A nanobody against thermostable hemolysin: mutations at the interface

The target is thermostable hemolysin from Xanthomonadales.

Target sequence: MDGDGFGFHENCAVMARRPADAPMLLEIAAGHPRRAEVEGFIAERYREAYNAQVTEFMPTLFAMLSPLGDVISAAGLRRGGEGPLFVEHYLDAPAEVVLEQYFGPPVRRDRIAEIGHLSGLGHGTGRRLFPLLACWLQDHDIDWALFAATGALRQMFERMDVRPRSLAPARKERLGLAARAWGSYYDTDPWVVGGPLRLGKPLLERAP

Starting nanobody, numbered sequentially along the chain: EVQLVESGGGLVQAGGSLRLSCVASGITISDYNLAWYRQPPGNERDWVATIWKGKTFYADSVKGRFTVSRDNAKNTLYLQMNSLEPEDTATYYCWDYDTNIWGQGTLVTVSS

Backbone model:
């Protein structure tokens, strides 16, 4: 019960006061001037990694920018209260039901966000991206996060001592013919992971 | 145009029963995923029950007392509510997962 979720040590106030040359998280709505650039970054990363064809994008995108303004990482966001979630293809129940089954308290669907389009996570970049995303979610009345996580991403969370619950395997058979667009993505052993946001909490010590 | 219209609310004594209806237009209810929510006076909307990909799911507070069903010929979703308690007092809403359309609600008042 305690410990499962997206627990990050730093709180949003500390992160907001970081030096001006630190990476920045830029919110990219559909009409944003840089929207096409961020979409292109996501599509190219998925093509390079998986030979995947990403042609539909979530309503909100995020770009993490280098100090020089280059896109180095990206993510997308879809709110549960606004319609179906993509990861629900892999589930046997709606997201709010699955989360309640695993965590206990009732879960409001309008407080769930699905994260997707995760790209540019290598070389430590993911460790910087996820705390920033968590802060944005908290500031926008989101209590729960869900997404499909590759084996590599799950290992990264383990090394960070962040323990979202593994809810279901992301099996390509759940997509039928649409799975063809994902190339080799499913070879990464993806799982739907999820949990509550736990900002400002101490990270757990590594188990022996 | 998608519309959902709830009906069947009213005043009922504790221990009583009511059946709520949600009539859909603009969608075929057998092809869609739907939920019942309720909003107690002065509180936020709470999930009650869902029919989703042919399966039904219930909040712990209503399990064993409430049953979701549908009548495809009438394009109607039902919520059968038995053994009603005062904490079941709320405005009940039907919601469509796929279109994100809400009904306007029907008030249920359970008196002690």
């Amino acid at each position: 019960m305690d410990g499962d979720g997206f627990g990050f040590h730093e709180n949003c106030a500390v992160m907001a006061r970081r030096p001006a040359d630190a990476p920045m998280l830029l919110e990219i709505a559909a009409g944003h001037p840089r929207r096409a650039e961020v979409e292109g970054f996501i599509a190219e990363r998925y093509r390079e990694a998986y030979n995947a064809q990403v042609t539909e994008f979530m309503p909100t995108l995020f770009a993490m920018l280098s100090p020089l303004g280059d896109v180095i990482s990206a993510a997308g966001l879809r709110r549960g209260g606004e319609g179906p979630l993509f990861v629900e293809h892999y589930l046997d129940a709606p997201a709010e039901v699955v989360l309640e089954q695993y965590f206990g308290p009732p879960v409001r669907r309008d407080r769930i966000a699905e994260i997707g389009h995760l790209s540019g996570l290598g070389h430590g970049t993911g460790r910087r991206l996820f705390p920033l995303l968590a802060c944005w979610l908290q500031d926008h009345d989101i209590d729960w996060a869900l997404f499909a996580a590759t084996g590599a991403l799950r290992q990264m969370f383990e090394r960070m001592d962040v323990r979202p619950r593994s809810l279901a395997p992301a099996r390509k058979e759940r997509l039928g013919l649409a799975a063809r667009a994902w190339g080799s993505y499913y070879d990464t052993d993806p799982w739907v992971v999820g949990g509550p946001l736990r900002l400002g909490k101490p990270l757990l010590e590594r188990a022996p | 145009e998608v519309q959902l219209v709830e009906s069947g609310g009213g005043l009922v004594q504790a221990g009583g029963s009511l059946r709520l209806s949600c009539v859909a237009s603009g969608i075929t209810i057998s092809d869609y995923n739907l939920a019942w929510y309720r909003q107690p006076p002065g509180n936020e909307r709470d999930w009650v029950a869902t029919i989703w990909k042919g399966k039904t799911f219930y909040a712990d507070s209503v399990k064993g007392r409430f049953t979701v069903s549908r009548d495809n010929a009438k394009n109607t979703l039902y919520l059968q509510m038995n053994s009603l308690e005062p904490e079941d007092t709320a405005t009940y809403y039907c919601w469509d997962y796929d279109t994100n359309i809400w009904g306007q609600g029907t008030l249920v008042t359970v008196s002690s």

No binding was measured here: the structures and the effects of mutations alike are computed by a structure prediction model.

1. The first design carries Tyr97Trp, in CDR3 of the nanobody. It is far inferior to the parent sequence by the score. In the parent, Tyr97 lies against Pro94, Glu96 and Arg109 of the target and hydrogen-bonds to Glu96. With Trp97 the model gives no reliable placement, so no replacement contacts can be read. The larger indole may simply not fit where the phenol ring sat. The parent sequence stays as it was.

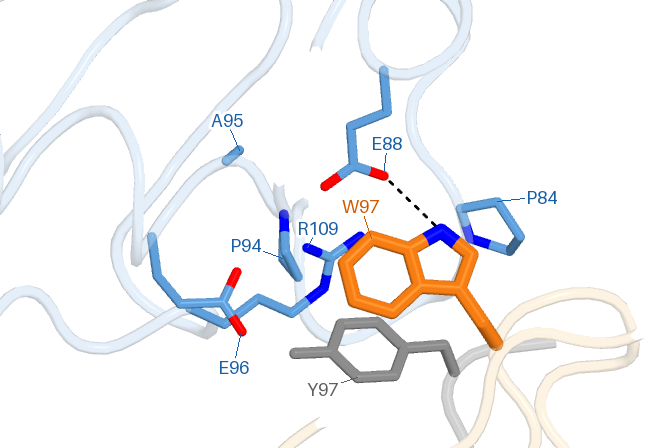
Tyr97Trp, with the old side chain in gray, the new one in orange and target residues, including Pro94, Glu96 and Arg109, in blue. Here and below, any dashes link polar atoms that lie close in one sampled model; the text counts only contacts that most of the models share.

2. Trp52Ile/Phe57Tyr changes two CDR2 residues together. Computed binding goes down sharply, and the parent is kept. Trp52 covers target residues Glu88, Asp92, Ala93 and Pro94, while Phe57 sits against Ala93, Pro94 and Val97. Neither new side chain has a dependable position in the model. Isoleucine gives up an aromatic surface and tyrosine brings a polar hydroxyl to a largely nonpolar patch; either could hurt, and this design cannot separate them.

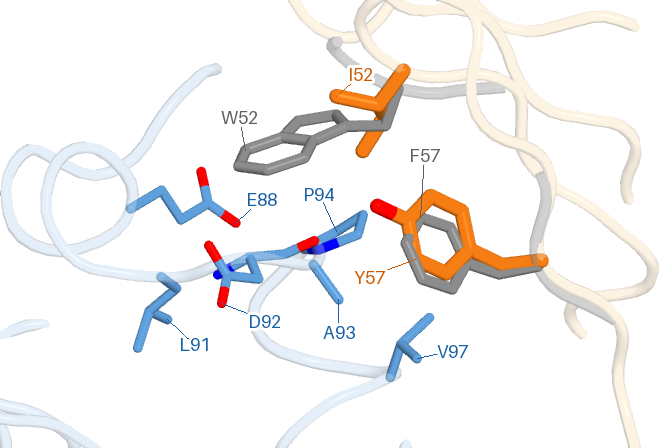
Trp52Ile/Phe57Tyr laid onto the earlier design's pose, with target residues including Glu88, Ala93, Pro94 and Val97.

3. Asn100Glu places an acid near the end of CDR3. This design ranks far lower than the parent sequence, which is retained. The Asn100 side chain hydrogen-bonds to the backbone of target Gly81 and touches Glu82. Once glutamate replaces it, the predicted interface is no longer well defined. A likely contributor is repulsion between the new negative charge and the target's own Glu82.

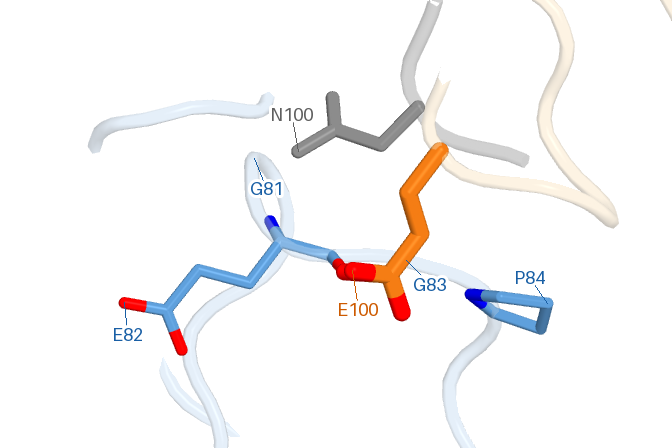
Asn100Glu, with target residues Gly81, Glu82, Gly83 and Pro84.

4. Asp98Gln exchanges a charged CDR3 side chain for a neutral one. It is superior to the parent by the score, so Gln98 is carried forward. The contacts do not explain the gain: residue 98 only grazes target Pro84 before and after, and elsewhere the binder's Glu44 loses its salt bridge with target Arg111, keeping the one with Arg108.

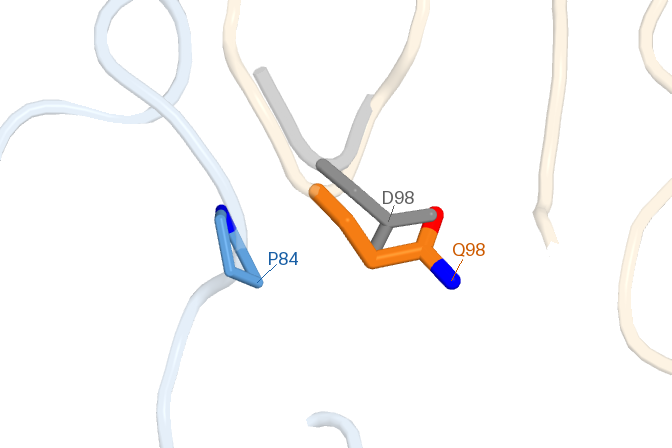
Asp98Gln, with target residue Pro84.

5. Phe57Asp returns to CDR2, now in the Gln98 background. The mutation is predicted to be strongly deleterious, and the parent sequence is unchanged. Phe57 rests against Ala93, Pro94 and Val97 of the target; with Asp57 the model cannot place the binder with confidence. A small, negatively charged side chain is poorly suited to a mostly nonpolar patch, which probably accounts for much of the loss.

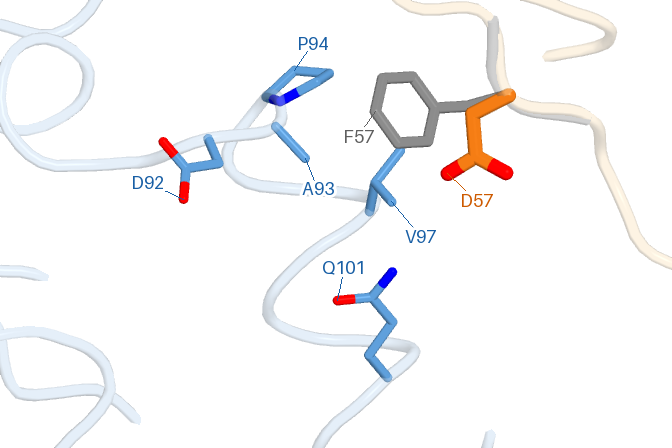
Phe57Asp laid onto the earlier design's pose, with target residues including Asp92, Ala93, Pro94 and Val97.

6. Trp52Ile/Phe57Tyr, the earlier CDR2 pair, is now tried alongside Gln98. Again the design ranks far lower, and the parent stands. Trp52 here covers target Glu88, Ala93 and Pro94, and Phe57 keeps its place against Ala93, Pro94 and Val97. Both replacements lack a trustworthy pose. Gln98 evidently does not rescue the pair, but the contribution of each mutation is still unresolved.

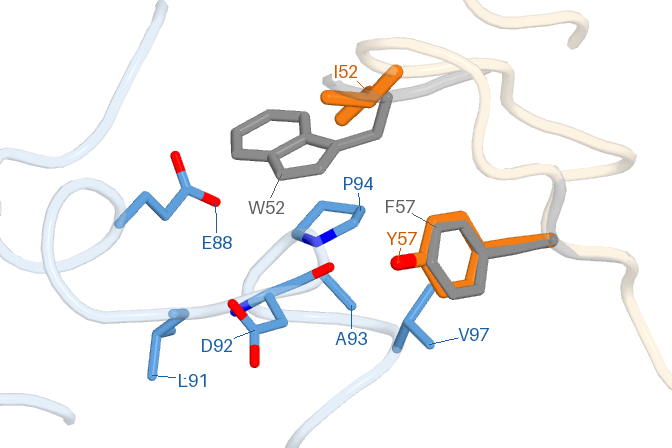
Trp52Ile/Phe57Tyr in the Gln98 background, laid onto the earlier design's pose, with target residues including Glu88, Ala93, Pro94 and Val97.

7. Phe57Tyr alone isolates one half of that pair. By the score it is far inferior to the parent, which is kept. This time the contacts can be read: Tyr57 still touches target Ala93 and Val97, loses Pro94, and gains a side-chain hydrogen bond to the backbone of Asp92. The new bond apparently does not repay the cost of putting a hydroxyl in this nonpolar setting. Phe57Tyr is thus enough by itself for a large predicted loss, while the effect of Trp52Ile alone remains unknown.

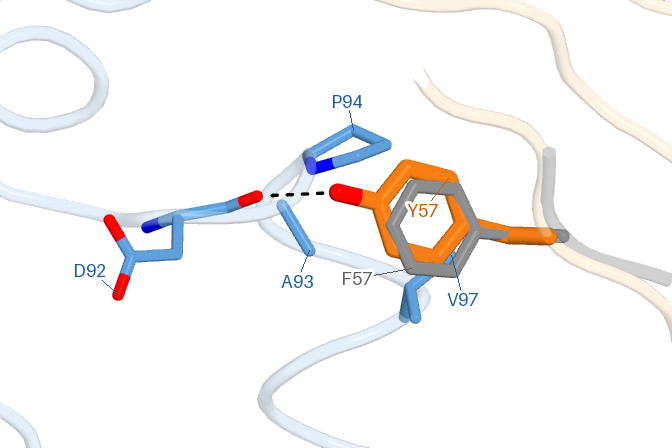
Phe57Tyr, with target residues Asp92, Ala93, Pro94 and Val97.

8. Lys53Arg swaps one positively charged CDR2 residue for another. Computed binding goes up, and Arg53 joins Gln98 in the parent sequence. In the preceding parent, Lys53 sits near the like-charged Arg174 of the target; Arg53 instead hydrogen-bonds through its side chain to the backbone of Glu88. Elsewhere, the binder's Glu44 regains its salt bridge with target Arg111 and Trp52 touches Asp92. The charge is the same in both residues, so the added hydrogen bond is the more plausible source of the gain.

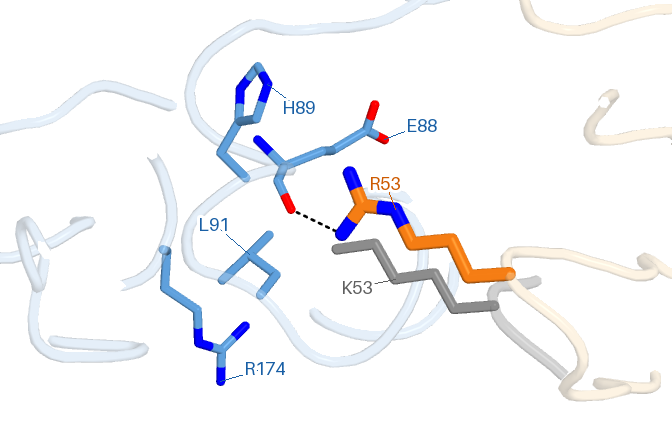
Lys53Arg, with target residues Glu88, His89, Leu91 and Arg174.

9. Tyr97Val tests a small aliphatic residue in CDR3. The mutation is predicted to be highly deleterious, and Tyr97 remains. The tyrosine lies against target Pro94, Glu96 and Arg109 and hydrogen-bonds to Glu96; with Val97 the model offers no firm pose. Valine has neither an aromatic ring nor a hydrogen-bonding side chain, so it cannot reproduce those interactions.

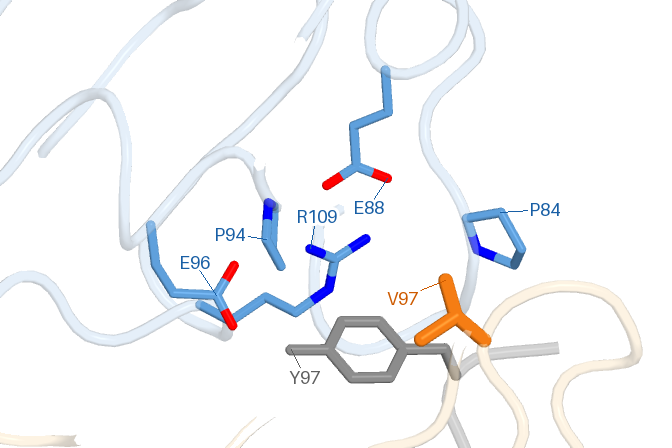
Tyr97Val, with target residues including Pro94, Glu96 and Arg109.

10. Phe57Thr puts a small, partly polar residue in CDR2. It ranks far below the parent sequence, which does not change. The contacts of Phe57 with target Ala93, Pro94 and Val97 have no reliable successor in the model. Threonine is too small to cover the same nonpolar area, a reasonable though unproven explanation.

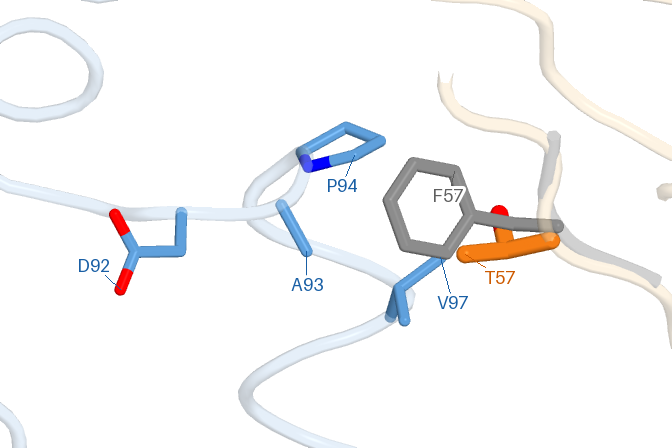
Phe57Thr laid onto the earlier design's pose, with target residues Asp92, Ala93, Pro94 and Val97.

11. Tyr32His/Tyr97Val joins a CDR1 mutation to a CDR3 mutation already seen alone. The design is superior to the parent by the score, and both mutations are carried forward. Residue 32 has no lasting contact with the target as either tyrosine or histidine. Val97 gives up Pro94, Glu96 and Arg109 and settles against target Gly83 and Pro84, while Trp52 loses contact with Glu88. In the same parent, Tyr97Val alone fared far worse, so the valine's outcome depends on its partner. The contacts do not show how His32 matters, and Tyr32His was not tested alone.

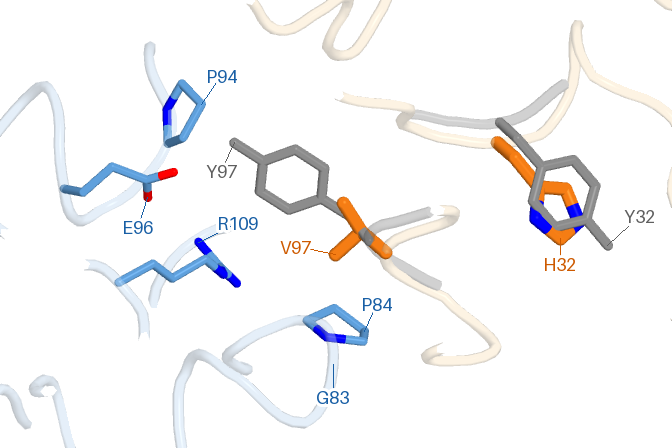
Tyr32His/Tyr97Val, with target residues including Gly83, Pro84, Glu96 and Arg109.

12. Arg53Ala/Lys55Ile removes two positive charges from CDR2. Computed binding drops steeply, and the parent sequence keeps Arg53 and Lys55. Their side chains hydrogen-bond to the target backbone, Arg53 at Glu88 and Lys55 at Asp92. Neither alanine nor isoleucine has a side chain able to form such bonds, and the model finds no convincing pose. Losing both anchors fits the result, but the share of each cannot be assigned.

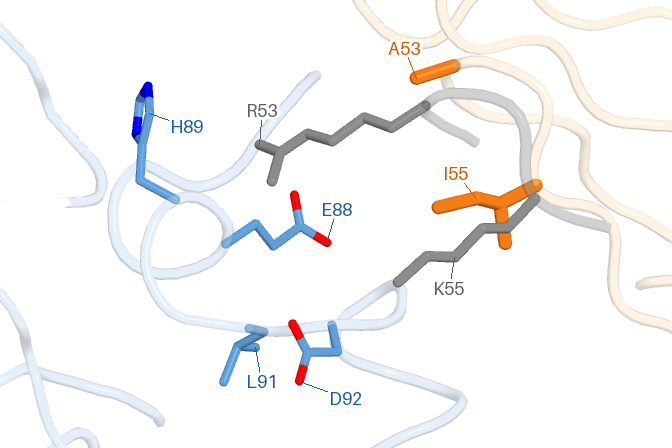
Arg53Ala/Lys55Ile laid onto the earlier design's pose, with target residues Glu88, His89, Leu91 and Asp92.

13. Phe57Leu keeps the CDR2 position nonpolar but removes the ring. The design is far inferior by the score, and Phe57 stays. The phenylalanine touches target Ala93, Pro94 and Val97, whereas Leu57 has no well-supported position. Since leucine is also hydrophobic, hydrophobicity alone seems insufficient here; the flat aromatic ring may matter too.

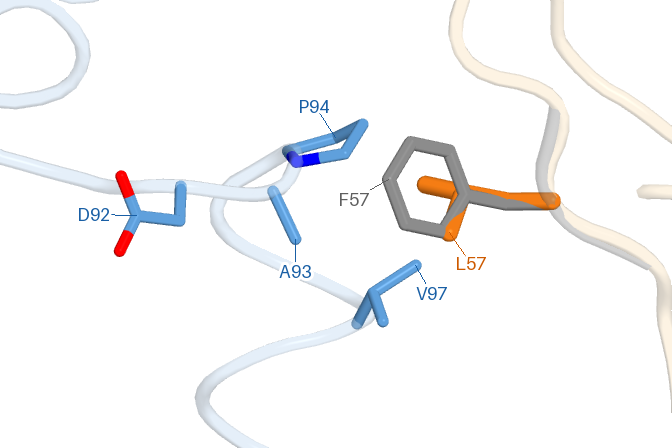
Phe57Leu laid onto the earlier design's pose, with target residues Asp92, Ala93, Pro94 and Val97.

14. Gln98Asp restores the original CDR3 residue in the current background. It is predicted to be neutral, and the parent sequence keeps Gln98. Both side chains make only marginal contact with target Pro84, which fits a small effect. The earlier gain from Asp98Gln is therefore not mirrored by a loss on reversal, perhaps because the surrounding sequence has changed.

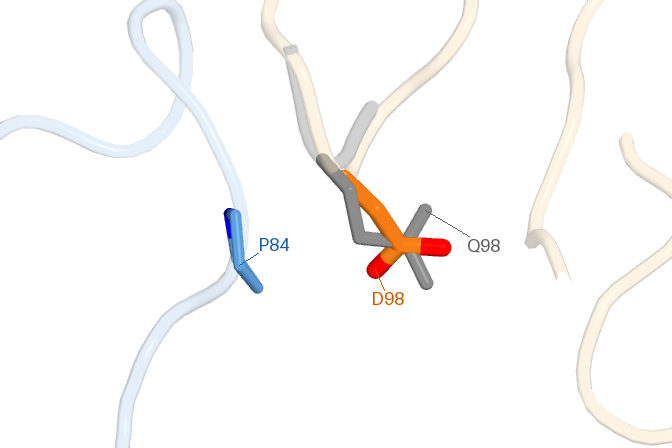
Gln98Asp, with target residue Pro84.

15. Asn100Tyr introduces a large aromatic residue in CDR3. Its predicted effect is severely deleterious, and the parent retains Asn100. The asparagine touches target Glu82; for Tyr100 the model yields no secure placement. Tyrosine is much bulkier, so crowding is a plausible cause. It carries no negative charge, which means that the repulsion suggested for Asn100Glu cannot be the only way to fail at this position.

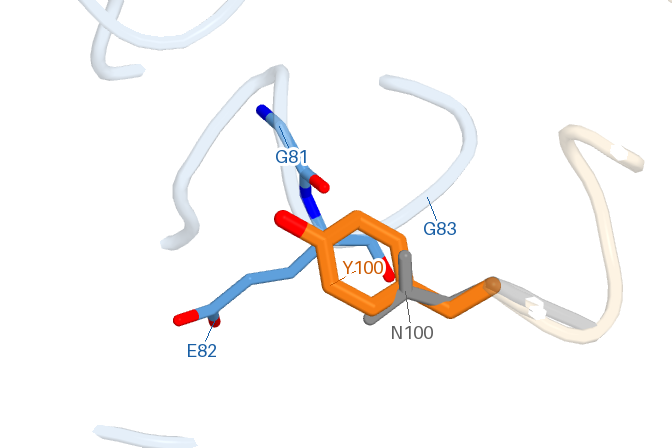
Asn100Tyr laid onto the earlier design's pose, with target residues Gly81, Glu82 and Gly83.

16. Phe57Trp/Asn100His alters CDR2 and CDR3 together. The design ranks far lower than the parent sequence, which again stands. The binder shifts to a different pose: Trp57 leaves target Ala93, Pro94 and Val97 for Pro84 and Glu88, with a hydrogen bond to Glu88, and His100 loses the contact with Glu82. The larger indole may not fit the old site, but the two mutations cannot be judged separately.

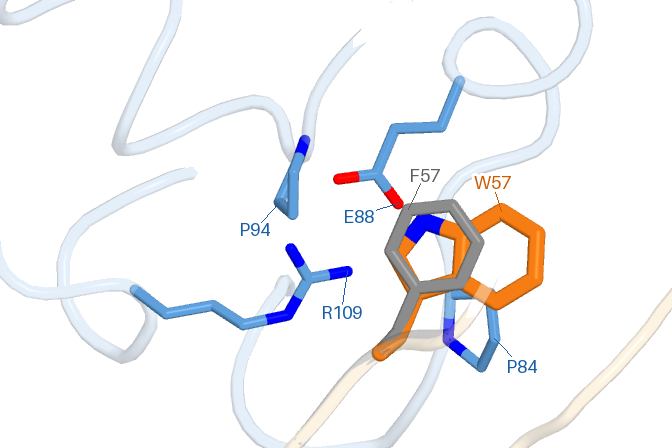
Phe57Trp/Asn100His, with the old binder laid onto the new pose and target residues Pro84, Glu88, Pro94 and Arg109.

The overall best is the design that introduced Tyr32His/Tyr97Val. It differs from the starting nanobody by Tyr32His, Lys53Arg, Tyr97Val and Asp98Gln, and is predicted to be far superior to it.

Best design: EVQLVESGGGLVQAGGSLRLSCVASGITISDHNLAWYRQPPGNERDWVATIWRGKTFYADSVKGRFTVSRDNAKNTLYLQMNSLEPEDTATYYCWDVQTNIWGQGTLVTVSS

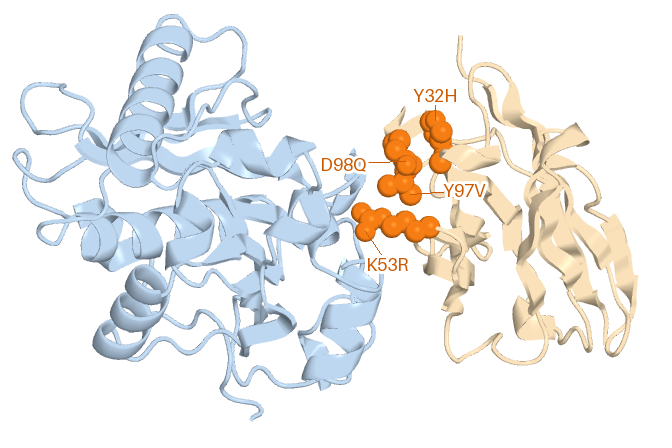
The whole final complex, with the target in pale blue, the binder in pale orange and the side chains that differ from the start as orange spheres.

What this target wants from a binder

The predictions favor a nonpolar aromatic residue at binder position 57, against target Ala93, Pro94 and Val97. Tyrosine, aspartate, threonine and leucine each fail there alone, and tryptophan fails alongside Asn100His. Nearby, Trp52 covers Asp92, Ala93 and Pro94; keeping it is prudent, though its replacement was tried only together with Phe57Tyr.

At position 53, a positively charged side chain that reaches the backbone of Glu88 is favored, with arginine ahead of lysine. Lys55 makes a similar bond at Asp92, but its own importance is untested.

In CDR3, position 100 favors the compact, neutral asparagine beside Glu82; an acid or a bulky ring is best avoided. Position 97 depends on context: valine is favored with His32 and disfavored with Tyr32. Position 98 tolerates both aspartate and glutamine in the final background.

The framework contributes too. Glu44 and Asp46 form salt bridges with target Arg108, and Trp47 rests against Val97. None of these was mutated, so keeping them is a cautious choice, not a tested rule.